# Reshaping a nanobody against a DAGKc domain-containing protein

The surface this nanobody covers is mostly helical, with a short strand and neighbouring loops, and it mixes nonpolar side chains with polar and charged ones. It belongs to a DAGKc domain-containing protein from a Bacteroidales bacterium.

Target sequence: MEKPGTFPEWCAIFNPNAGNCKGSKDRDRISDVLGRNGIRFTSLTTTGRGQAKEFTREILAKGYRKIISIGGDGTLHEIINGVFTQDHCLPKEVTIGLVPVGTGNDWGRMFGIPLVYEGAAGVIREGKKLIQ

Starting nanobody: QVQLVESGGGLVQAGASLRLSCAASGSFTNIGELQMGWYRQAPGKQRELVAAIYPKDGSTNYADSVKGRFTISRDRAKNMVYLQMNSLKPEDTAVYYCNFAYLLRGFIQASWGQGTQVTVSS

A model of the two together, with the target as the first chain:
Amino acid sequence: MEKPGTFPEWCAIFNPNAGNCKGSKDRDRISDVLGRNGIRFTSLTTTGRGQAKEFTREILAKGYRKIISIGGDGTLHEIINGVFTQDHCLPKEVTIGLVPVGTGNDWGRMFGIPLVYEGAAGVIREGKKLIQ
Amino acid sequence: QVQLVESGGGLVQAGASLRLSCAASGSFTNIGELQMGWYRQAPGKQRELVAAIYPKDGSTNYADSVKGRFTISRDRAKNMVYLQMNSLKPEDTAVYYCNFAYLLRGFIQASWGQGTQVTVSS
Repeated sequence: MEKPGTFPEWCAIFNPNAGNCKGSKDRDRISDVLGRNGIRFTSLTTTGRGQAKEFTREILAKGYRKIISIGGDGTLHEIINGVFTQDHCLPKEVTIGLVPVGTGNDWGRMFGIPLVYEGAAGVIREGKKLIQ
Repeated sequence: QVQLVESGGGLVQAGASLRLSCAASGSFTNIGELQMGWYRQAPGKQRELVAAIYPKDGSTNYADSVKGRFTISRDRAKNMVYLQMNSLKPEDTAVYYCNFAYLLRGFIQASWGQGTQVTVSS
């Protein structure tokens, strides 16, 4: 093994336009929150409808099995459809963590936007331990 | 946790209609419903999405090949999902699978039925 460090375990599929462009505005904050919670990831940024499905199929073909959906419901639906319409792995082998981005989100209203992201990162961190 | 059973498949002539049903049972406690839908797989082909309904807002998604001919619907009280298939074509021949995707403890889970065969002869 030529590198002694870590290889990013997760691939994040990021929609910058989610929540009326809140995804774009919060991009650095979300990345910082995930990093502070020990979540190592690489990211792919969508540019249009249908691309999250394409990215999902591509990263599963490359061997990723842990995906973070950063966006709204449409991004998540595309990722799910990507997992269910490929044959590189069984859907049950794939873990999808969720970082919701949106206006009027009940999580956001209850805990504030930064706390919503901290909560999502914490769930992903704890789920990582349970998967092992 | 959630179990799915499909019914309504069969052998029909081109142009006919069929209605597939999917009965969901089991525990729905503490889950977030994300997607209910139908996928199909013909021999030698990859599984494809046919139709999905998204419980949060009731919106739907259809494969281009079935738009205008197929309609997905849900009876929430009965825990049923239906696929009305009109103007069936031989290329609709496949095993049809009911699917339920849901959020449990922050992660996506899925349930699948065993499948129901639909065969459309010319």

All structures and binding outcomes here are computed predictions, not laboratory measurements. Numbering runs sequentially along each chain, without an antibody scheme. Each round is compared with the reference, the best design so far, and every substitution is in the binder.

## Round 1: F107L

Q: Phe107 in CDR3 rests against the target's Thr95, Ile96 and Val123. Imagine a binder differing only by F107L. How would its predicted affinity compare?

A: Predicted affinity is higher, and this becomes the reference. Leu107 touches target Thr95, Gly127 and Ile131. The pose shifts, adding a backbone hydrogen bond between binder Ile108 and target Ile96, and framework hydrogen bonds to target Gln86 and Asp87. The smaller side chain may let CDR3 settle against the strand.

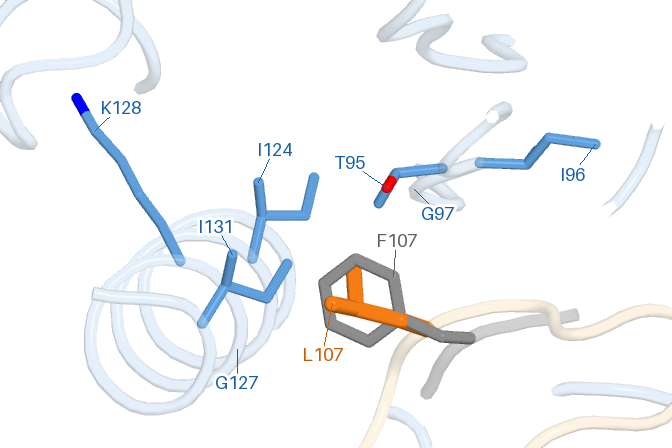
F107L is shown with the old side chain gray, the new one orange and target residues, including Thr95, Gly127 and Ile131, blue. Each close-up shows one of several predicted models, with close polar atoms joined by dashes; the discussion ignores those that don't recur across predictions.

## Round 2: I108P

Q: Besides that backbone bond, binder Ile108 has nonpolar contact with target Leu76 and Ile96. Does I108P leave predicted affinity intact?

A: No, it drops sharply in the prediction, so Ile108 stays. Proline still touches Ile96, but the pose shifts, losing Leu76 and the bonds to target Ile96, Gln86 and Asp87. Proline lacks an amide hydrogen, and its rigid ring probably distorts the loop.

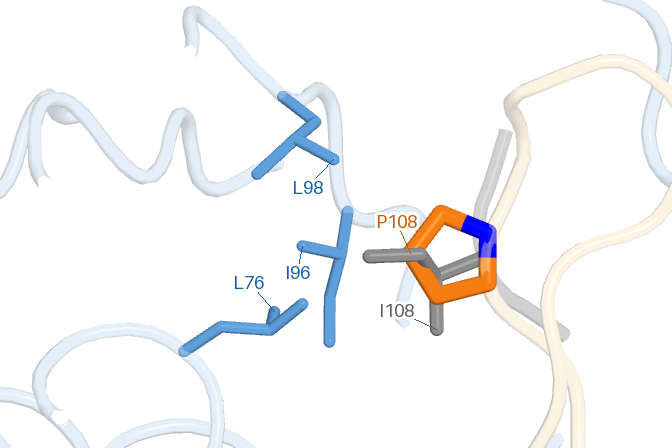
I108P appears beside target Leu76, Ile96 and Leu98.

## Round 3: G106Q

Q: Gly106 in CDR3 only grazes target Val123. Is the G106Q variant predicted to bind more strongly?

A: No, it is predicted to be far weaker and is dropped. Glutamine brushes the target's strand and nearby helix, while the pose moves and the framework loses its bonds to target Gln86 and Asp87. The loop may need glycine's small size or flexibility.

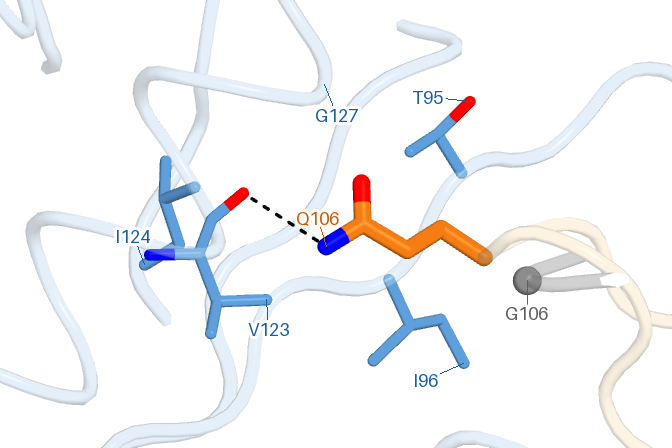
G106Q is shown near target Thr95, Val123 and Ile124, with the old binder laid onto the new pose.

## Round 4: Y54L, N99M, L107F

Q: Tyr54 in CDR2 lies against target His77. In CDR3, Asn99 meets target Phe84, and Leu107 meets Thr95, Gly127 and Ile131. Do Y54L, N99M and L107F together hold the target more firmly in the model?

A: No, the predicted hold is far weaker, and the reference stands. No reliable binding arrangement emerges, so contacts cannot tell us which substitution is responsible.

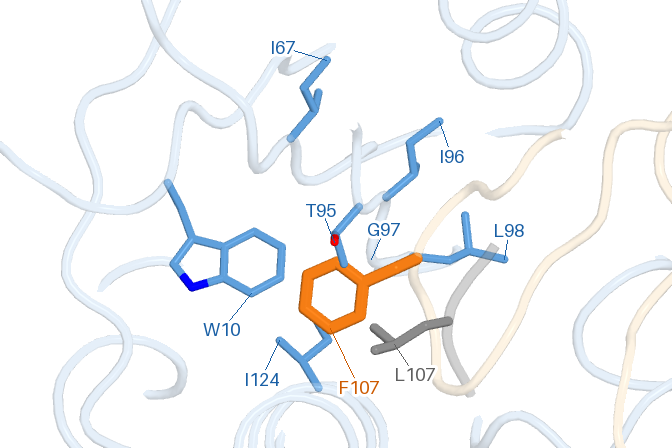
L107F is shown near target Trp10, Thr95 and Ile124, with the variant laid onto the earlier pose.

## Round 5: Y54T

Q: Consider binder Tyr54 alone, with its ring against target His77. What happens to binding in the Y54T variant?

A: It is predicted to go down, so tyrosine stays. Threonine makes no lasting contact, and the salt bridge from binder Lys56 to target Asp73 is among the losses, although binder Ala110 gains a backbone bond to target Lys92. Threonine is probably too short to reach His77.

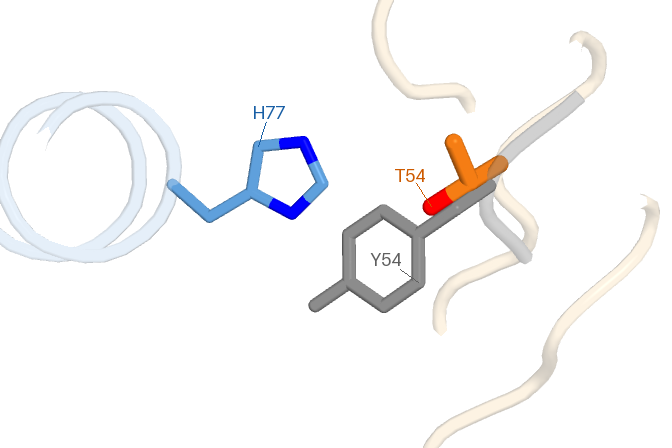
Y54T appears with target His77.

## Round 6: A110L

Q: Ala110 in CDR3 touches target Phe84. Suppose A110L were introduced. What would happen to binding?

A: It is predicted to improve, giving a new reference. Leucine reaches target Ile80, Val83 and Pro91 as well as Phe84, though binder Leu34 leaves target Leu76. It likely fills a hydrophobic hollow that alanine leaves mostly empty.

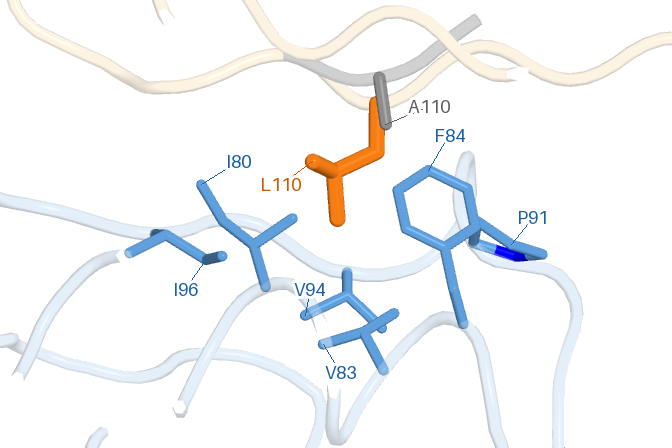
A110L is shown among target Ile80, Val83, Phe84 and Pro91.

## Round 7: G32M, Q35M, I108V

Q: In CDR1, Gly32 has no stable contact and Gln35 skims target Ile80 and Asn81. Binder Ile108 meets target Leu76 and Ile96. Imagine G32M, Q35M and I108V together. How would predicted affinity compare?

A: Predicted affinity is comparable, and the reference stays. Binder Met32 finds no steady partner, Met35 leans on Ile80, and Val108 keeps Ile96 but loses Leu76 and the backbone bond. Binder Leu34 regains Leu76, so gains and losses may cancel.

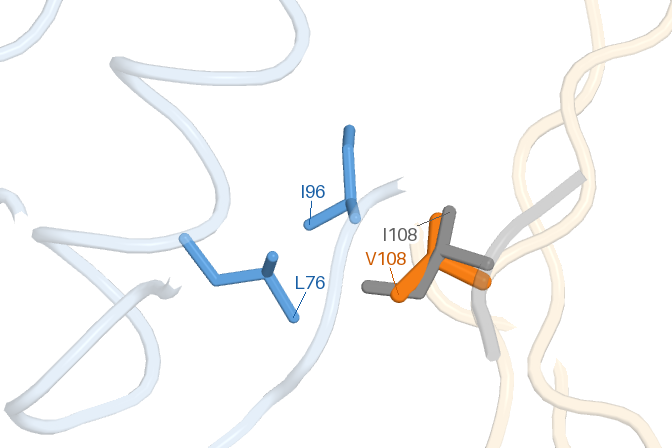
I108V appears beside target Leu76 and Ile96.

## Round 8: Q35V, R105T, I108Y

Q: Arg105 in CDR3 lies on target Leu130, while binder Gln35 and Ile108 sit as before, by target Ile80 and Ile96. Do Q35V, R105T and I108Y leave predicted affinity intact?

A: Yes, it is computed to be about the same, and none is kept. Val35 touches Ile80, Thr105 retains Leu130, and Tyr108 preserves isoleucine's contacts, backbone bond included. These positions seem to tolerate some variety, at least in combination.

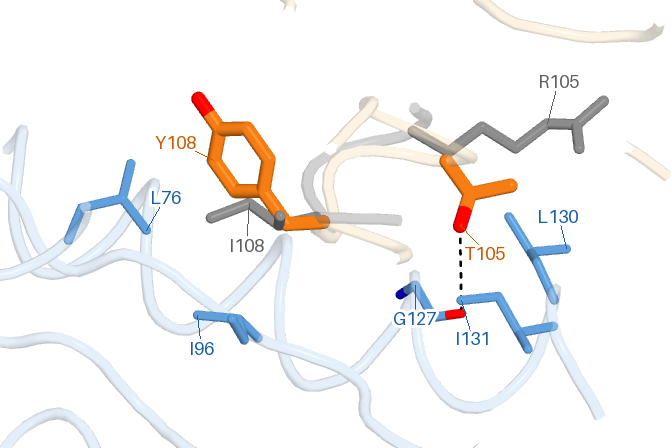
I108Y and R105T are shown with target Leu76, Ile96 and Leu130.

## Round 9: S111V

Q: Ser111 in CDR3 hardly reaches target Phe84. Is the S111V variant a stronger binder in the model?

A: No, it is predicted to bind about as well, and serine stays. Valine's contact is equally faint, so its added nonpolar surface probably goes unused.

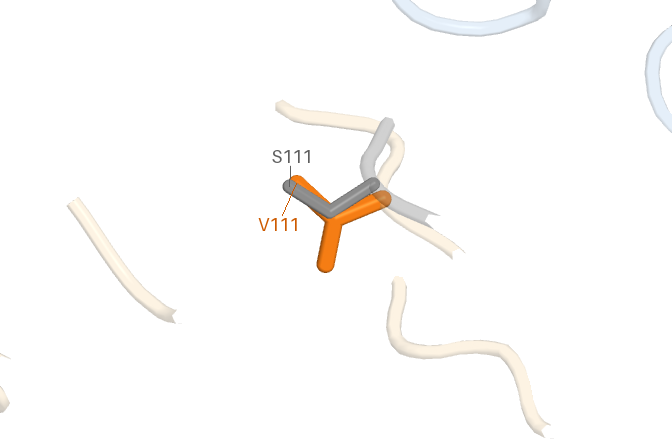
S111V is shown with no target residue close enough to draw.

## Round 10: N99W

Q: Binder Asn99 sits against target Phe84. Would you expect N99W to leave the target bound more firmly?

A: No, the model predicts a looser hold, so asparagine remains. Tryptophan touches target Ile80 as well as Phe84, but binder Ala101 loses Ile80. The bulky ring may simply crowd out a neighbour.

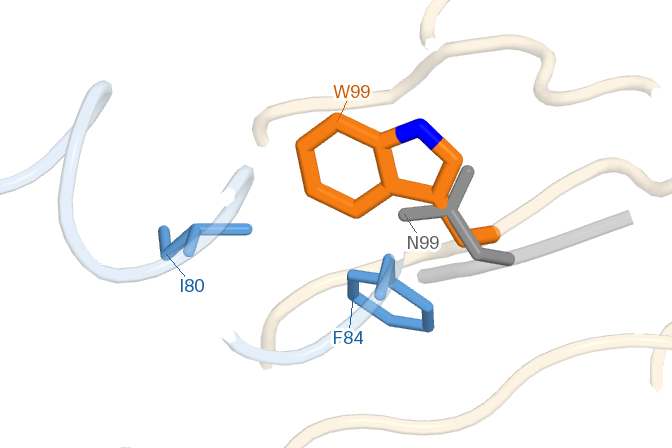
N99W appears next to target Ile80 and Phe84.

## Round 11: L110E

Q: Binder Leu110 sits among target Ile80, Val83, Phe84 and Pro91. What happens to binding in the L110E variant?

A: It is predicted to fall steeply, and leucine stays. The model cannot place the binder reliably. Burying a carboxylate among nonpolar side chains would likely cost it water without offering a partner.

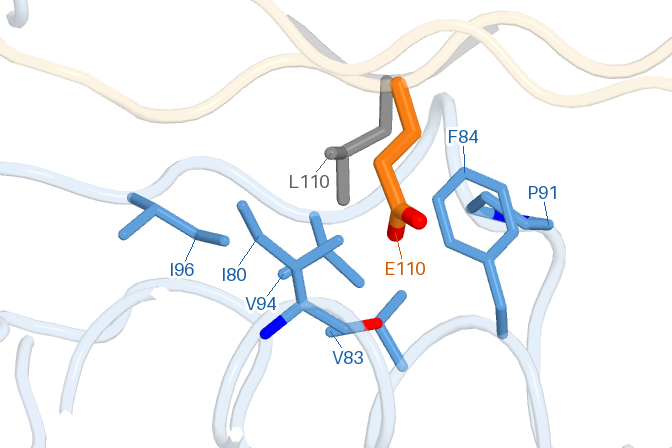
L110E is shown among target Ile80, Val83, Phe84 and Pro91, with the variant laid onto the earlier pose.

## Round 12: Y54K

Q: Binder Tyr54 still rests on target His77. Suppose Y54K were introduced. What would happen to binding?

A: It is expected to improve, and this becomes the reference. Lysine keeps the contact, binder Gln35 gains a hydrogen bond to His77, and binder Leu107 reaches target Ile124. Lysine's length probably supplies the reach threonine lacks, and its charge may suit nearby target Asp73.

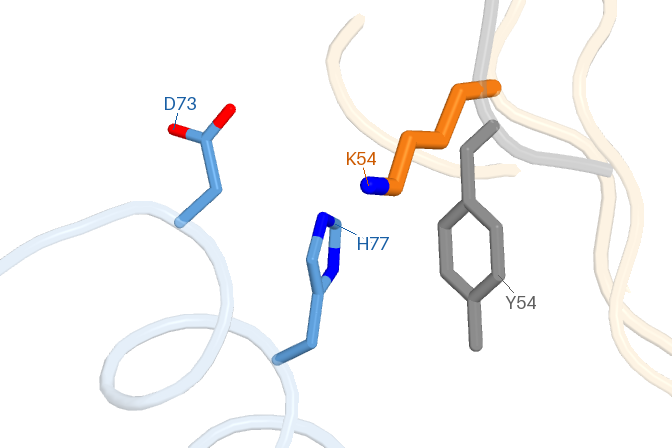
Y54K appears with target Asp73 and His77.

## Round 13: K54Y, P55S, R105F

Q: Binder Lys54 touches target His77, its CDR2 neighbour Pro55 has no regular contact, and binder Arg105 meets target Leu130. Imagine K54Y, P55S and R105F together. How would predicted affinity compare?

A: Predicted affinity is higher, and all three are carried forward. Tyr54 lies on His77, Ser55 has no steady partner, and Phe105 covers Leu130. Binder Gln109 gains a hydrogen bond to target Thr95, while binder Gln35 trades its His77 bond for contact with target Ile80. Phenylalanine plausibly suits the nonpolar Leu130, but no single substitution can take the credit.

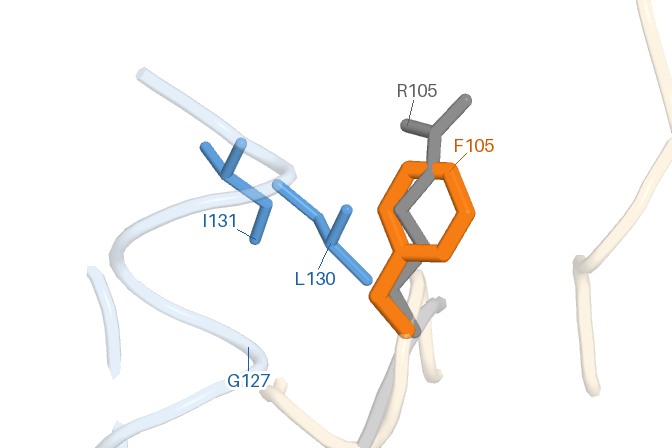
R105F is shown beside target Gly127, Leu130 and Ile131.

## Round 14: Q35E, F105E, L107F

Q: Binder Gln35 and Phe105 touch target Ile80 and Leu130 respectively, and binder Leu107 lies between target Thr95 and the helix bearing Ile124. Do Q35E, F105E and L107F leave predicted affinity intact?

A: No, predicted affinity drops greatly, and the reference stands. Glu35 keeps Ile80 and bonds to target His77, but Glu105 leaves Leu130 and only grazes target Val123. Phe107 extends to target Trp10 and Gly97, and binder Gln109 loses its bond. Charge at 105 or bulk at 107 may unsettle CDR3, though the three effects cannot be separated.

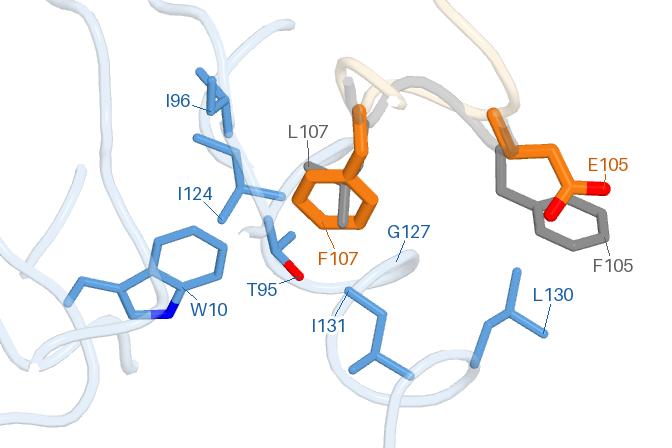
L107F and F105E appear with target Trp10, Thr95, Ile124 and Leu130.

## Round 15: L107D

Q: Binder Leu107 contacts target Thr95, Ile124, Gly127, Lys128 and Ile131. Is the L107D variant predicted to be a stronger binder?

A: No, it is predicted to be much weaker, so leucine remains. Aspartate keeps only Lys128, and binder Ile108 and Gln109 lose their hydrogen bonds to the strand, although new ones form elsewhere. This largely nonpolar site probably disfavors a charge.

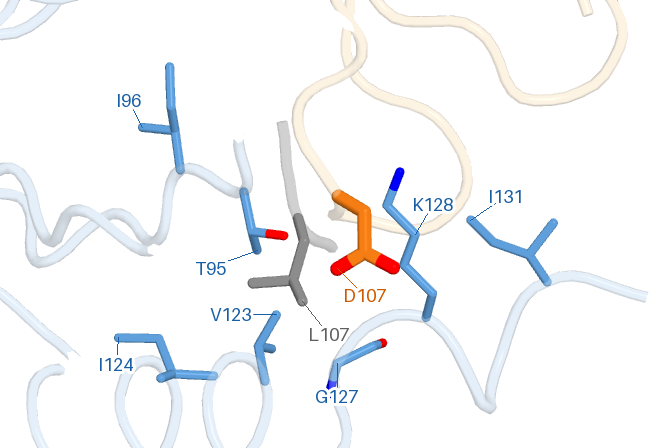
L107D is shown among target Thr95, Ile124, Lys128 and Ile131.

## What this target wants

The best design comes from round 13. It carries P55S, R105F, F107L and A110L, and is predicted to bind far better than the start, with a confidently modelled interface.

Final sequence: QVQLVESGGGLVQAGASLRLSCAASGSFTNIGELQMGWYRQAPGKQRELVAAIYSKDGSTNYADSVKGRFTISRDRAKNMVYLQMNSLKPEDTAVYYCNFAYLLFGLIQLSWGQGTQVTVSS

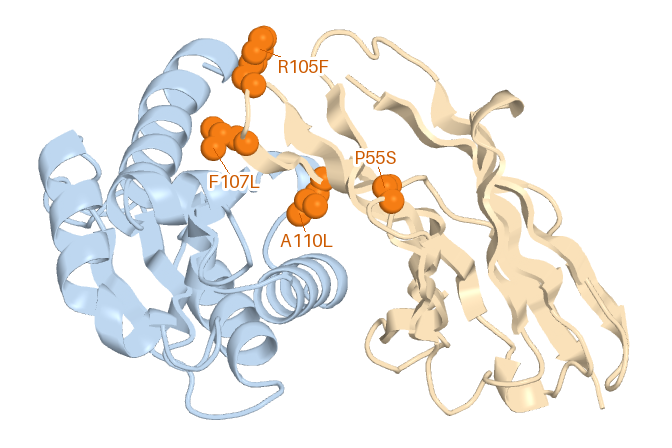
The whole final complex is shown with the target pale blue, the binder pale orange and side chains that differ from the start as orange spheres.

The predictions favor a hydrophobic CDR3 with side chains sized to their sites. Binder Leu107 fits between the target's strand and the helix bearing Ile124 and Ile131, and binder Leu110 fills the patch around target Ile80, Val83, Phe84 and Pro91. Between them, binder Ile108 and Gln109 hydrogen-bond to target Ile96 and Thr95. Binder Phe105 covers target Leu130, though its own contribution is unresolved.

Outside CDR3, they favor a side chain at binder position 54 long enough to reach target His77, such as tyrosine or lysine. Binder Lys56 and Arg47 pair with target Asp73 and Asp87, while the framework's aromatic Tyr39 and Trp112 lie against target Phe84.

The predictions disfavor negative charge at binder positions 107 and 110, proline at 108, glutamine in place of Gly106 and a short threonine at 54. They also disfavor phenylalanine at 107 and tryptophan at 99, so a bigger side chain does not guarantee a better fit.